The target is a redox-active protein from unclassified Bacteroidota.

Target sequence: MELFVADRVQEYAWKQDLNCAQTTLLVLSEKFKIELNSQIIDGSSGLNGAGQYQAQCGLVEGALIFMGIYLRSQQKEKLEIQNICKSYAQNFESKFGSLSCSRLRPNGFNLTDPPHLCSDLTEQTLLFAIDFISTY

Starting nanobody, numbered sequentially along the chain: QVQLQESGGGLVQAGGSLRLSCAASGSILSRYNTTWYRQAPGKQREWVATMSKFGTIHYASSVEGRFTLSRDNAKNTVYLQMNSLKPEDTAVYYCNLYKYRGDYWGQGTQVTVSS

Here is the predicted structure of the unmutated complex.
């Protein structure tokens, strides 16, 4: 699993230059065999801490979007999906310390920073997300 | 604890070349993203070239085509080959190994490009 996640993050983030939310969505779609509409990927283009404003992390946003799609495909109702997503957010915060880019990436987004600083965190959060989602 | 040592800086004429080295104290380059930064007097530190732990490389637009990043895992060393140097490339160059909530910095090596 670690090699799969690392390889796919390398492909989506480094080679295709996709953001953390887009990368998260695409890796999860491969793992759980859910075909995503292209508008989901396009629509997540600004979910990298709200366009690098350092708001909610794209690694959280991408997983929440995916879980909505995945859990609906299993015919779960809206309230159940919301409760699962709440549990995900609580567990994510417990494990990684925050949901926000400002805390997860304490040096922020600077034009002088290289691309893909979050790629290692993306791998760790995807392993966490796969383990969490696999229980449903 | 990882220690990084940059070397290979110096004074060079415009149009010349230098090769910077960043030697790591352990066998770790395949576990971190490696970035060369530079900082000129009175300016912010800026990235120059970055390599993923798998070897995928990106360059800042100001150096693309002139600088080449490479690594030798057996020697635990990353190299920055700098060709066609310009006075604007004058800076202290820093090597950084980055992993989430853990990075390591070298002390820097001075590069001075005279016209």
């Amino acid at each position: 699993m670690e090699l799969f996640v690392a390889d796919r993050v390398q492909e989506y983030a480094w080679k295709q230059d996709l953001n953390c939310a887009q990368t998260t969505l695409l890796v999860l779609s491969e793992k759980f065999k859910i075909e995503l509409n292209s508008q989901i990927i396009d629509g997540s283009s600004g979910l990298n801490g709200a366009g690098q404003y350092q708001a909610q992390c794209g690694l959280v946003e991408g997983a929440l979007i995916f879980m909505g799609i995945y859990l609906r495909s299993q015919q779960k109702e809206k309230l159940e999906i919301q409760n699962i997503c709440k549990s995900y957010a609580q567990n994510f915060e417990s494990k990684f310390g925050s949901l926000s880019c400002s805390r997860l990436r304490p040096n922020g987004f600077n034009l002088t920073d290289p691309p893909h600083l979050c790629s290692d965190l993306t791998e760790q959060t995807l392993l966490f997300a796969i383990d969490f989602i696999s229980t449903y | 604890q990882v220690q990084l040592q940059e070397s290979g800086g110096g004074l060079v004429q415009a149009g010349g070349s230098l090769r910077l080295s960043c030697a790591a104290s352990g066998s770790i380059l395949s576990r971190y993203n490696t970035t060369w930064y530079r900082q000129a007097p009175g300016k912010q530190r800026e990235w120059v070239a970055t390599m993923s732990k798998f070897g995928t490389i990106h360059y800042a637009s100001s150096v693309e085509g002139r600088f080449t990043l490479s690594r030798d895992n057996a020697k635990n060393t990353v190299y920055l080959q700098m060709n066609s140097l310009k006075p604007e490339d004058t800076a202290v160059y820093y090597c950084n190994l980055y992993k989430y909530r853990g990075d390591y910095w070298g002390q820097g090596t001075q590069v001075t490009v005279s016209s």

All structures and binding outcomes here are computed predictions, not experimental measurements.

## Candidate 1: Asn33Asp

The binder's Asn33, in CDR1, rests against target Trp14 and hydrogen-bonds to Ser119. For Asn33Asp, the model expects binding to rise, and this becomes the current lead. Aspartate keeps both interactions, while binder Arg45 loses a backbone hydrogen bond to target Thr112. The mutation adds negative charge with little change of shape, but the contacts do not explain the gain.

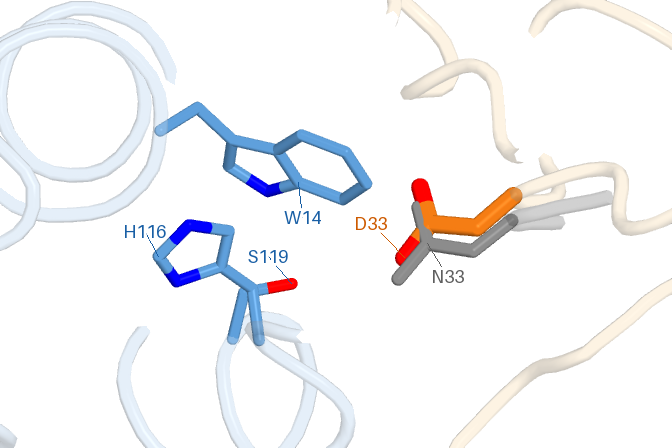
Asn33Asp, with the old side chain gray, the new one orange, and target Trp14, His116 and Ser119 blue. In every panel, a dashed line is a polar contact in that particular model; the description keeps to bonds found in a majority of the models.

## Candidate 2: Ser30Thr

Ser30, in CDR1, has no lasting contact with the target. Against the current lead, Ser30Thr is predicted to be equivalent. Threonine finds no partner either, and serine stays.

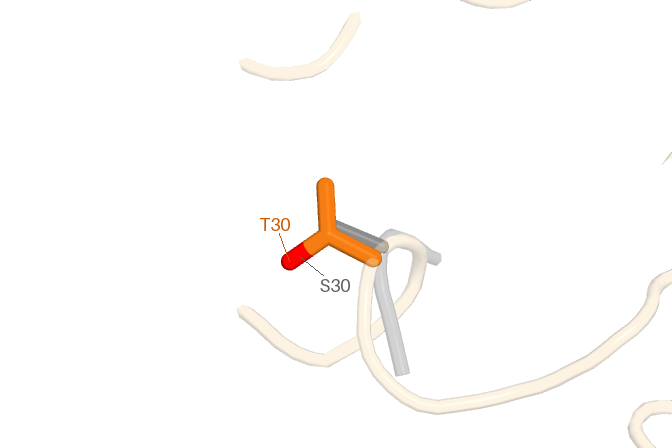
Ser30Thr, with no target residue close enough to show.

## Candidate 3: Ile28Val

Ile28 of CDR1 also lies outside the interface. In silico, the Ile28Val variant's affinity is on par with the current lead, which stands. Valine makes no stable contact, and binder Gln44 loses touch with target Thr112 at no apparent cost.

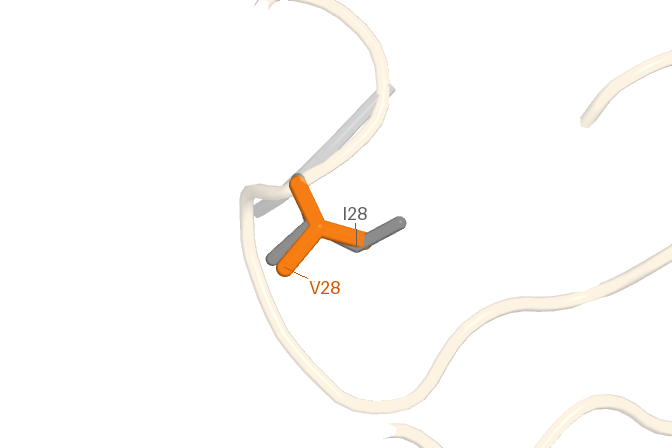
Ile28Val, with no target residue in range.

## Candidate 4: Arg101Lys

Arg101, in CDR3, only grazes target Phe96 and Leu104. The prediction places Arg101Lys level with the current lead, so arginine stays. Lysine brushes Phe96 alone; exchanging one positive side chain for another probably matters little at so light a contact.

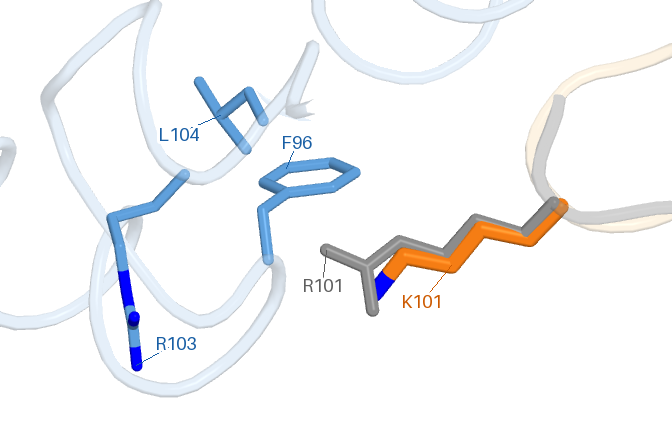
Arg101Lys beside target Phe96, Arg103 and Leu104.

## Candidate 5: Thr50Ile+Lys53Asn+Tyr98Phe

In CDR2, Thr50 sits against target Trp14, Pro114 and Pro115, and Lys53 forms a salt bridge with target Glu123. Tyr98 of CDR3 leans on target Leu117. The combination is predicted to be strongly affinity-reducing and is dropped.

The model cannot place this binder reliably. Isoleucine may crowd a snug site, and asparagine cannot form the salt bridge, but the effects are not separable.

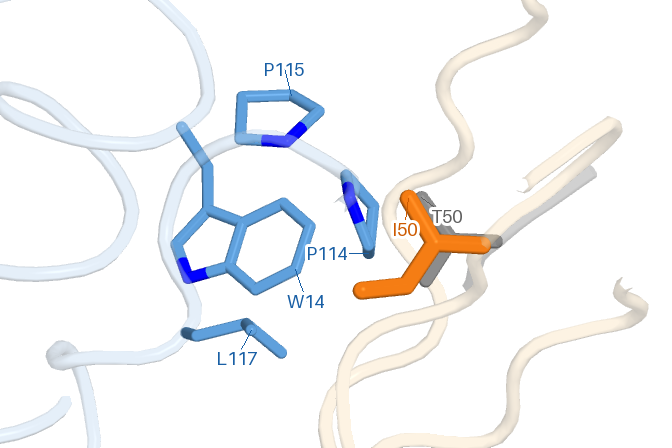
Thr50Ile among target Trp14, Pro114, Pro115 and Leu117.

## Candidate 6: Ile28Val+Phe54Gly+Thr56Ile

Binder Ile28 has no regular partner. In CDR2, Phe54 lies against target Ala6 and Gln10, while Thr56 hydrogen-bonds to Gln10 and touches Trp14. For this combination, the model expects binding to rise, and it becomes the current lead.

Val28 stays off the interface, Gly54 just brushes Gln10, and Ile56 spans target Gln10, Trp14 and Lys15. Broader nonpolar packing at 56, less bulk at 54, or both may outweigh the lost hydrogen bond.

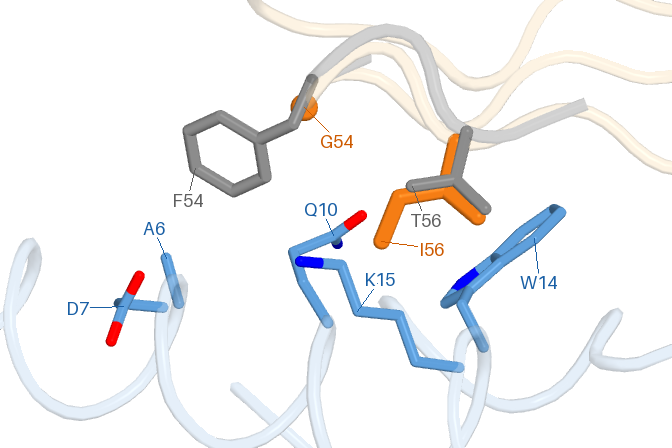
Thr56Ile and Phe54Gly with target Ala6, Asp7, Gln10, Trp14 and Lys15.

## Candidate 7: Ile56Glu

Ile56 of CDR2 covers target Gln10, Trp14 and Lys15. Against the current lead, Ile56Glu is predicted to bind worse, so isoleucine stays. Glutamate still meets Trp14 and Lys15, even forming a salt bridge with the lysine, but loses Gln10. That ion pair probably does not repay the cost of stripping water from a carboxylate beside the tryptophan.

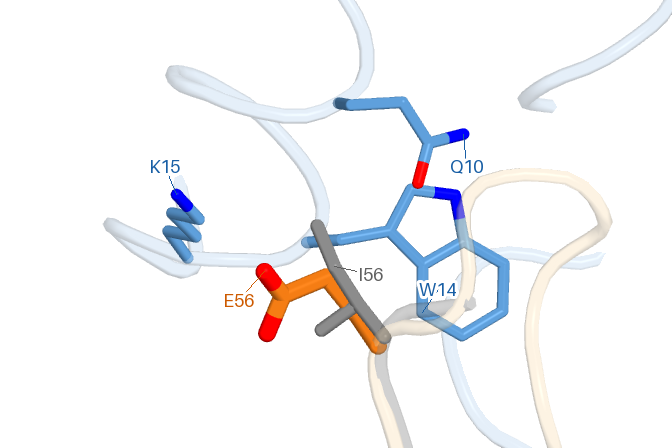
Ile56Glu beside target Gln10, Trp14 and Lys15.

## Candidate 8: Asp33Gln+Lys53Arg+Tyr98Phe

Binder Asp33 touches target Trp14 and hydrogen-bonds to Ser119; binder Lys53 here pairs with target Asp120 and Glu123; binder Tyr98 meets target Leu117. In silico, this variant's affinity matches the current lead, which is retained.

Gln33 lies against Trp14 and Leu117 and moves its hydrogen bond to the target's Pro115 backbone. Arg53 bridges only to Glu123, Phe98 keeps Leu117, and binder Tyr100 loses its bond to the target's Leu104 backbone. Gains and losses may cancel, or each mutation may simply be tolerated.

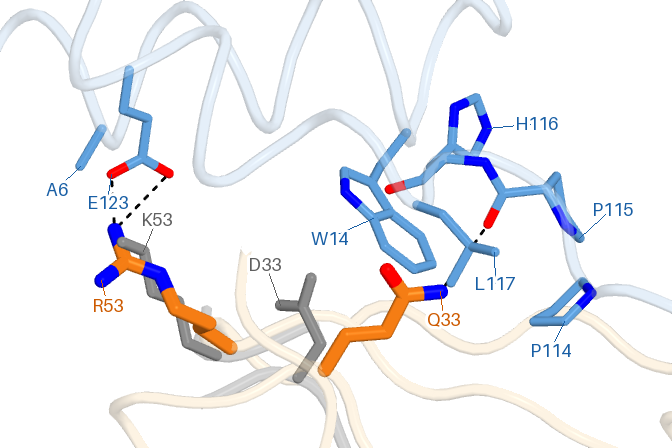
Asp33Gln and Lys53Arg with target residues including Trp14, Pro115, Leu117 and Glu123.

## Candidate 9: Thr34Ser

Thr34, in CDR1, makes no persistent target contact. The prediction puts Thr34Ser level with the current lead, and threonine stays. Serine is equally uninvolved, so the methyl group seems unimportant to the interface.

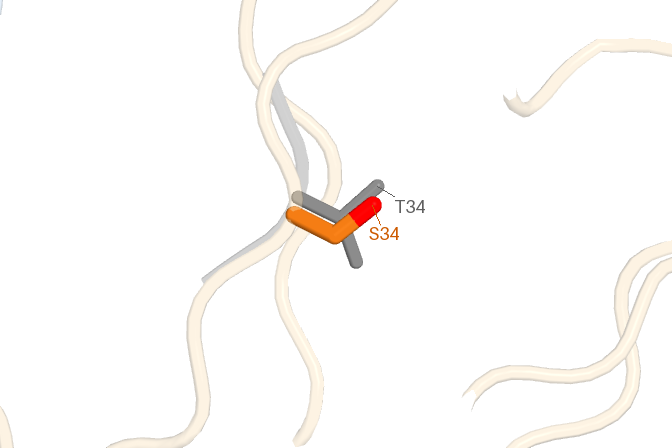
Thr34Ser, with no target residue near enough to draw.

## Candidate 10: Ser52Pro

Ser52, in CDR2, hydrogen-bonds to target Gln10 and nestles against Trp14. Ser52Pro is computed to be strongly affinity-reducing and is discarded. No dependable binding geometry emerges. Proline lacks the hydroxyl and constrains the backbone, so it probably costs the Gln10 bond and may distort the loop.

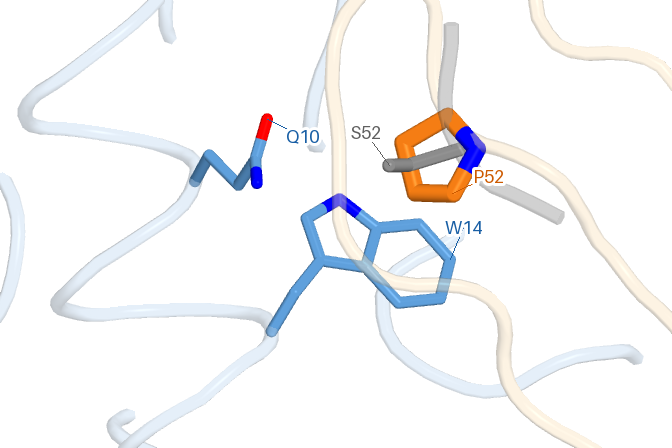
Ser52Pro beside target Gln10 and Trp14.

## Candidate 11: Ser30Thr

Ser30 of CDR1 still lacks a target partner in the current lead. For Ser30Thr on this background, the model expects binding to hold. Threonine again makes no lasting contact, and the lead is unchanged.

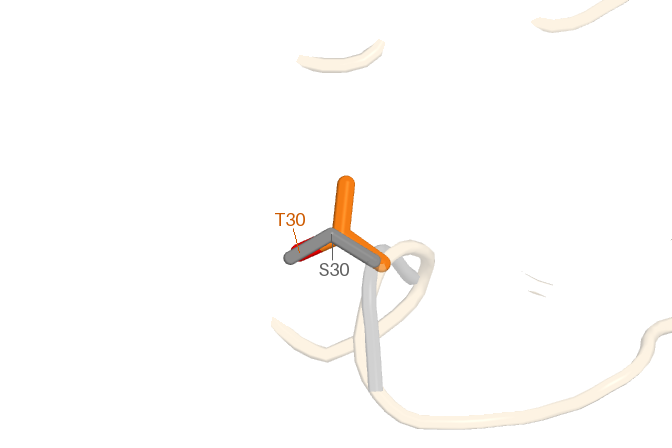
Ser30Thr, with no target residue nearby to show.

## Candidate 12: Asp33Gly+Ser52Asp+Tyr98Arg

Binder Asp33 and Ser52 both touch target Trp14, and hydrogen-bond to target Ser119 and Gln10 respectively; binder Tyr98 rests on target Leu117. Against the current lead, the combination is predicted to be far worse and is dropped.

The modelled placement is too uncertain to give contacts. Removing a side chain at 33, putting charge beside Trp14 and setting arginine against a leucine could each contribute.

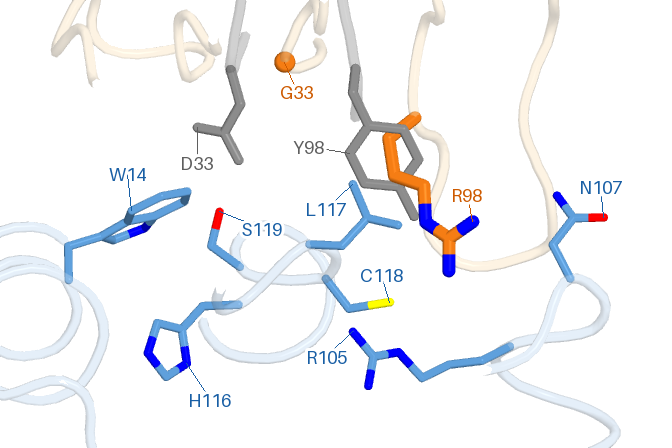
Tyr98Arg and Asp33Gly with target residues including Trp14, Leu117 and Ser119.

## Candidate 13: Ser52Gly+Gly54Tyr+Ile56Phe

These CDR2 positions all meet target Gln10: Ser52 by a hydrogen bond, Gly54 faintly and Ile56 by packing. Ser52 and Ile56 also touch target Trp14, and Ile56 reaches Lys15. In silico, affinity declines steeply relative to the current lead, which stands.

Gly52 loses contact, Tyr54 meets target Glu2 and Ala6, and Phe56 meets Ala6, Asp7 and Gln10. Binder Asp33 leaves Trp14 and Ser119 and approaches the like-charged target Asp120, while binder Thr35 leaves target Pro114. Binder Trp47 gains Trp14, and binder Tyr100 bonds to the target's Phe96 backbone. The new rings, the missing hydroxyl or both seem to shift the whole nanobody.

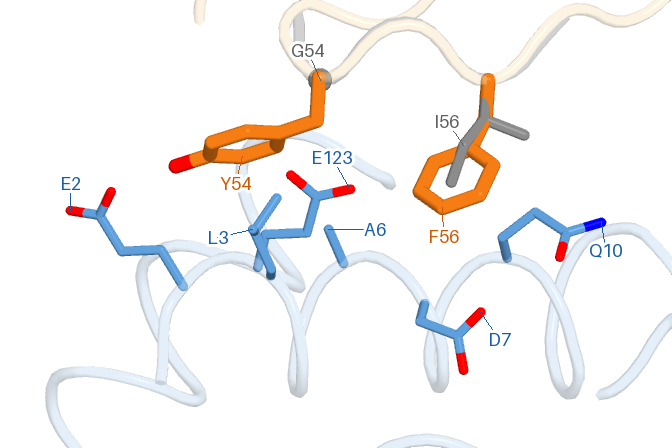
Ile56Phe and Gly54Tyr, with the old binder overlaid on the new pose, near target residues including Glu2, Ala6, Asp7 and Gln10.

## Candidate 14: Gly54Leu

Gly54 of CDR2 only skims target Gln10. The prediction places Gly54Leu below the current lead, so glycine stays. Leucine lies against target Ala6 and Gln10, as phenylalanine did, so added contact is no guarantee of a gain. The loop may prefer glycine's small size or backbone freedom.

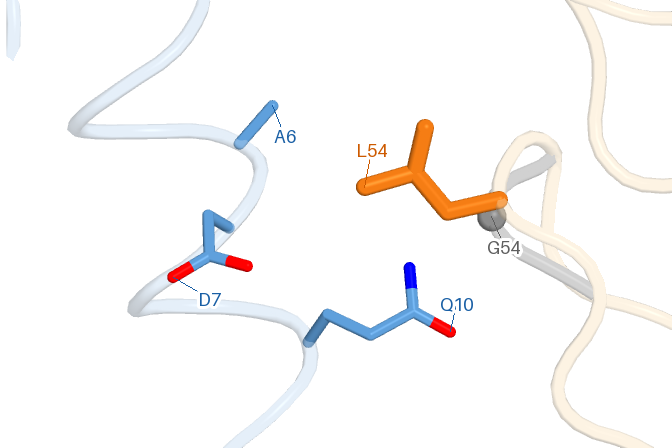
Gly54Leu beside target Ala6, Asp7 and Gln10.

## Candidate 15: Ile56Pro+Tyr98Thr+Tyr100Glu

Binder Ile56 covers target Gln10, Trp14 and Lys15. In CDR3, Tyr98 meets target Leu117, and Tyr100 lies across target Leu104, Asp120 and Leu121, bonding to the Leu104 backbone and, through its own backbone, to Asp120. The combination is predicted to be strongly affinity-reducing and is set aside.

No trustworthy complex emerges. Plausible causes include losing the aromatic rings, placing glutamate near Asp120 and straining CDR2 with proline.

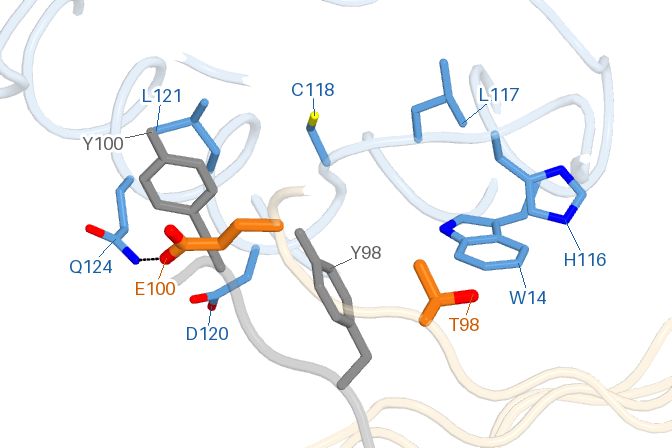
Tyr100Glu and Tyr98Thr with target residues including Leu117, Asp120 and Leu121.

## Candidate 16: Tyr100Phe

Tyr100 of CDR3 rests on target Leu104, Asp120 and Leu121, its hydroxyl bonded to the Leu104 backbone. For Tyr100Phe, the model expects binding to hold, and tyrosine stays. Phenylalanine loses that bond but keeps the packing and the backbone bond to Asp120, suggesting that the hydroxyl is dispensable.

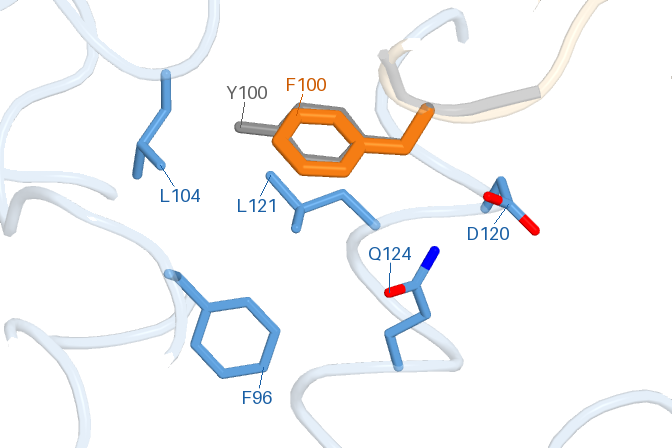
Tyr100Phe among target Phe96, Leu104, Asp120, Leu121 and Gln124.

## Candidate 17: Ser30Thr+Ile56Val+His58Lys

Binder Ser30 is off the interface, and Ile56 meets target Gln10, Trp14 and Lys15. His58, in CDR2, touches target Trp14 and Pro115 and hydrogen-bonds to the Trp14 backbone. Against the current lead, the combination is predicted to bind better and takes its place.

Thr30 remains uninvolved, and Val56 keeps Trp14 and Lys15. Lys58 preserves histidine's interactions and adds a salt bridge to target Asp17. That bridge is a plausible source of the gain, though neither CDR2 mutation is tested alone.

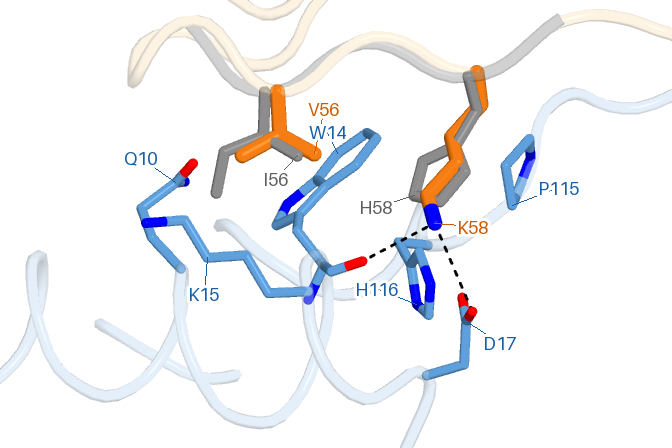
His58Lys and Ile56Val with target residues including Trp14, Lys15, Asp17 and Pro115.

## Candidate 18: Thr50Met+Lys58Asn+Tyr98Leu

Binder Thr50 fits against target Trp14, Pro114 and Pro115; binder Lys58 engages Trp14, Pro115 and Asp17; binder Tyr98 meets target Leu117. In silico, this variant's affinity falls far below that of the current lead, which is kept.

Met50 and Leu98 retain their predecessors' partners, but Asn58 keeps only Pro115. Losing the salt bridge and the Trp14 interactions at 58 probably hurts, although a poorer fit at 50 or 98 cannot be excluded.

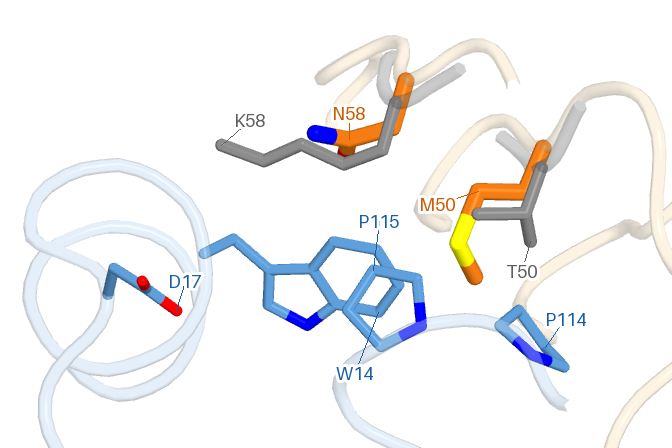
Thr50Met and Lys58Asn with target Trp14, Asp17, Pro114 and Pro115.

## The resulting design

Candidate 17 is the best overall, carrying Ile28Val+Ser30Thr+Asn33Asp+Phe54Gly+Thr56Val+His58Lys. It is predicted to bind far better than the starting nanobody, with a confidently modelled interface.

Final sequence: QVQLQESGGGLVQAGGSLRLSCAASGSVLTRYDTTWYRQAPGKQREWVATMSKGGVIKYASSVEGRFTLSRDNAKNTVYLQMNSLKPEDTAVYYCNLYKYRGDYWGQGTQVTVSS

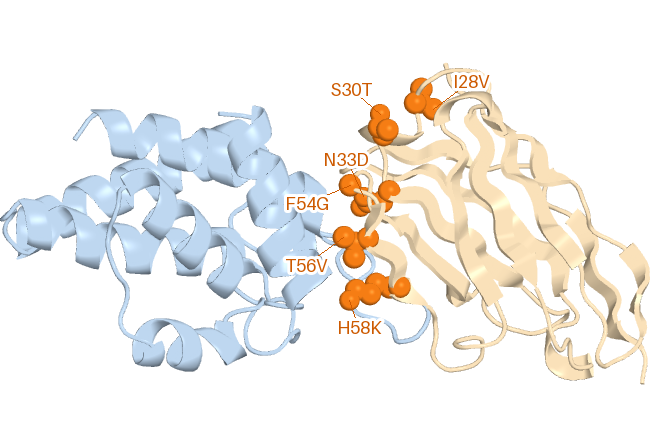
The final complex, with the target pale blue, the binder pale orange and the side chains that differ from the start as orange spheres.

## What this target wants

The predictions favor a binder that surrounds target Trp14, using positions 33, 50, 52, 56 and 58, and holds the target's Thr112 to Pro115 loop. Framework Trp47 runs along that loop, supported by binder Thr35, Tyr37, Gln44 and Glu46, none of which is varied here.

In the binder, single mutations support aspartate over asparagine at 33, glycine over leucine at 54, and a branched nonpolar residue over glutamate at 56. Combined mutations suggest, less firmly, keeping threonine at 50, a positive charge at 53 for target Glu123, lysine at 58 for target Asp17, and aromatic rings at 98 and 100 against the target's leucines. Conservative changes at binder positions 28, 30, 34 and 101 make little predicted difference.

The predictions argue against bulk at 54 and against replacing binder Ser52, whose hydroxyl reaches target Gln10. Every candidate lacking that serine fares far worse, as does every one that replaces Thr50 or removes the ring at 98, though among these only Ser52Pro is tested alone.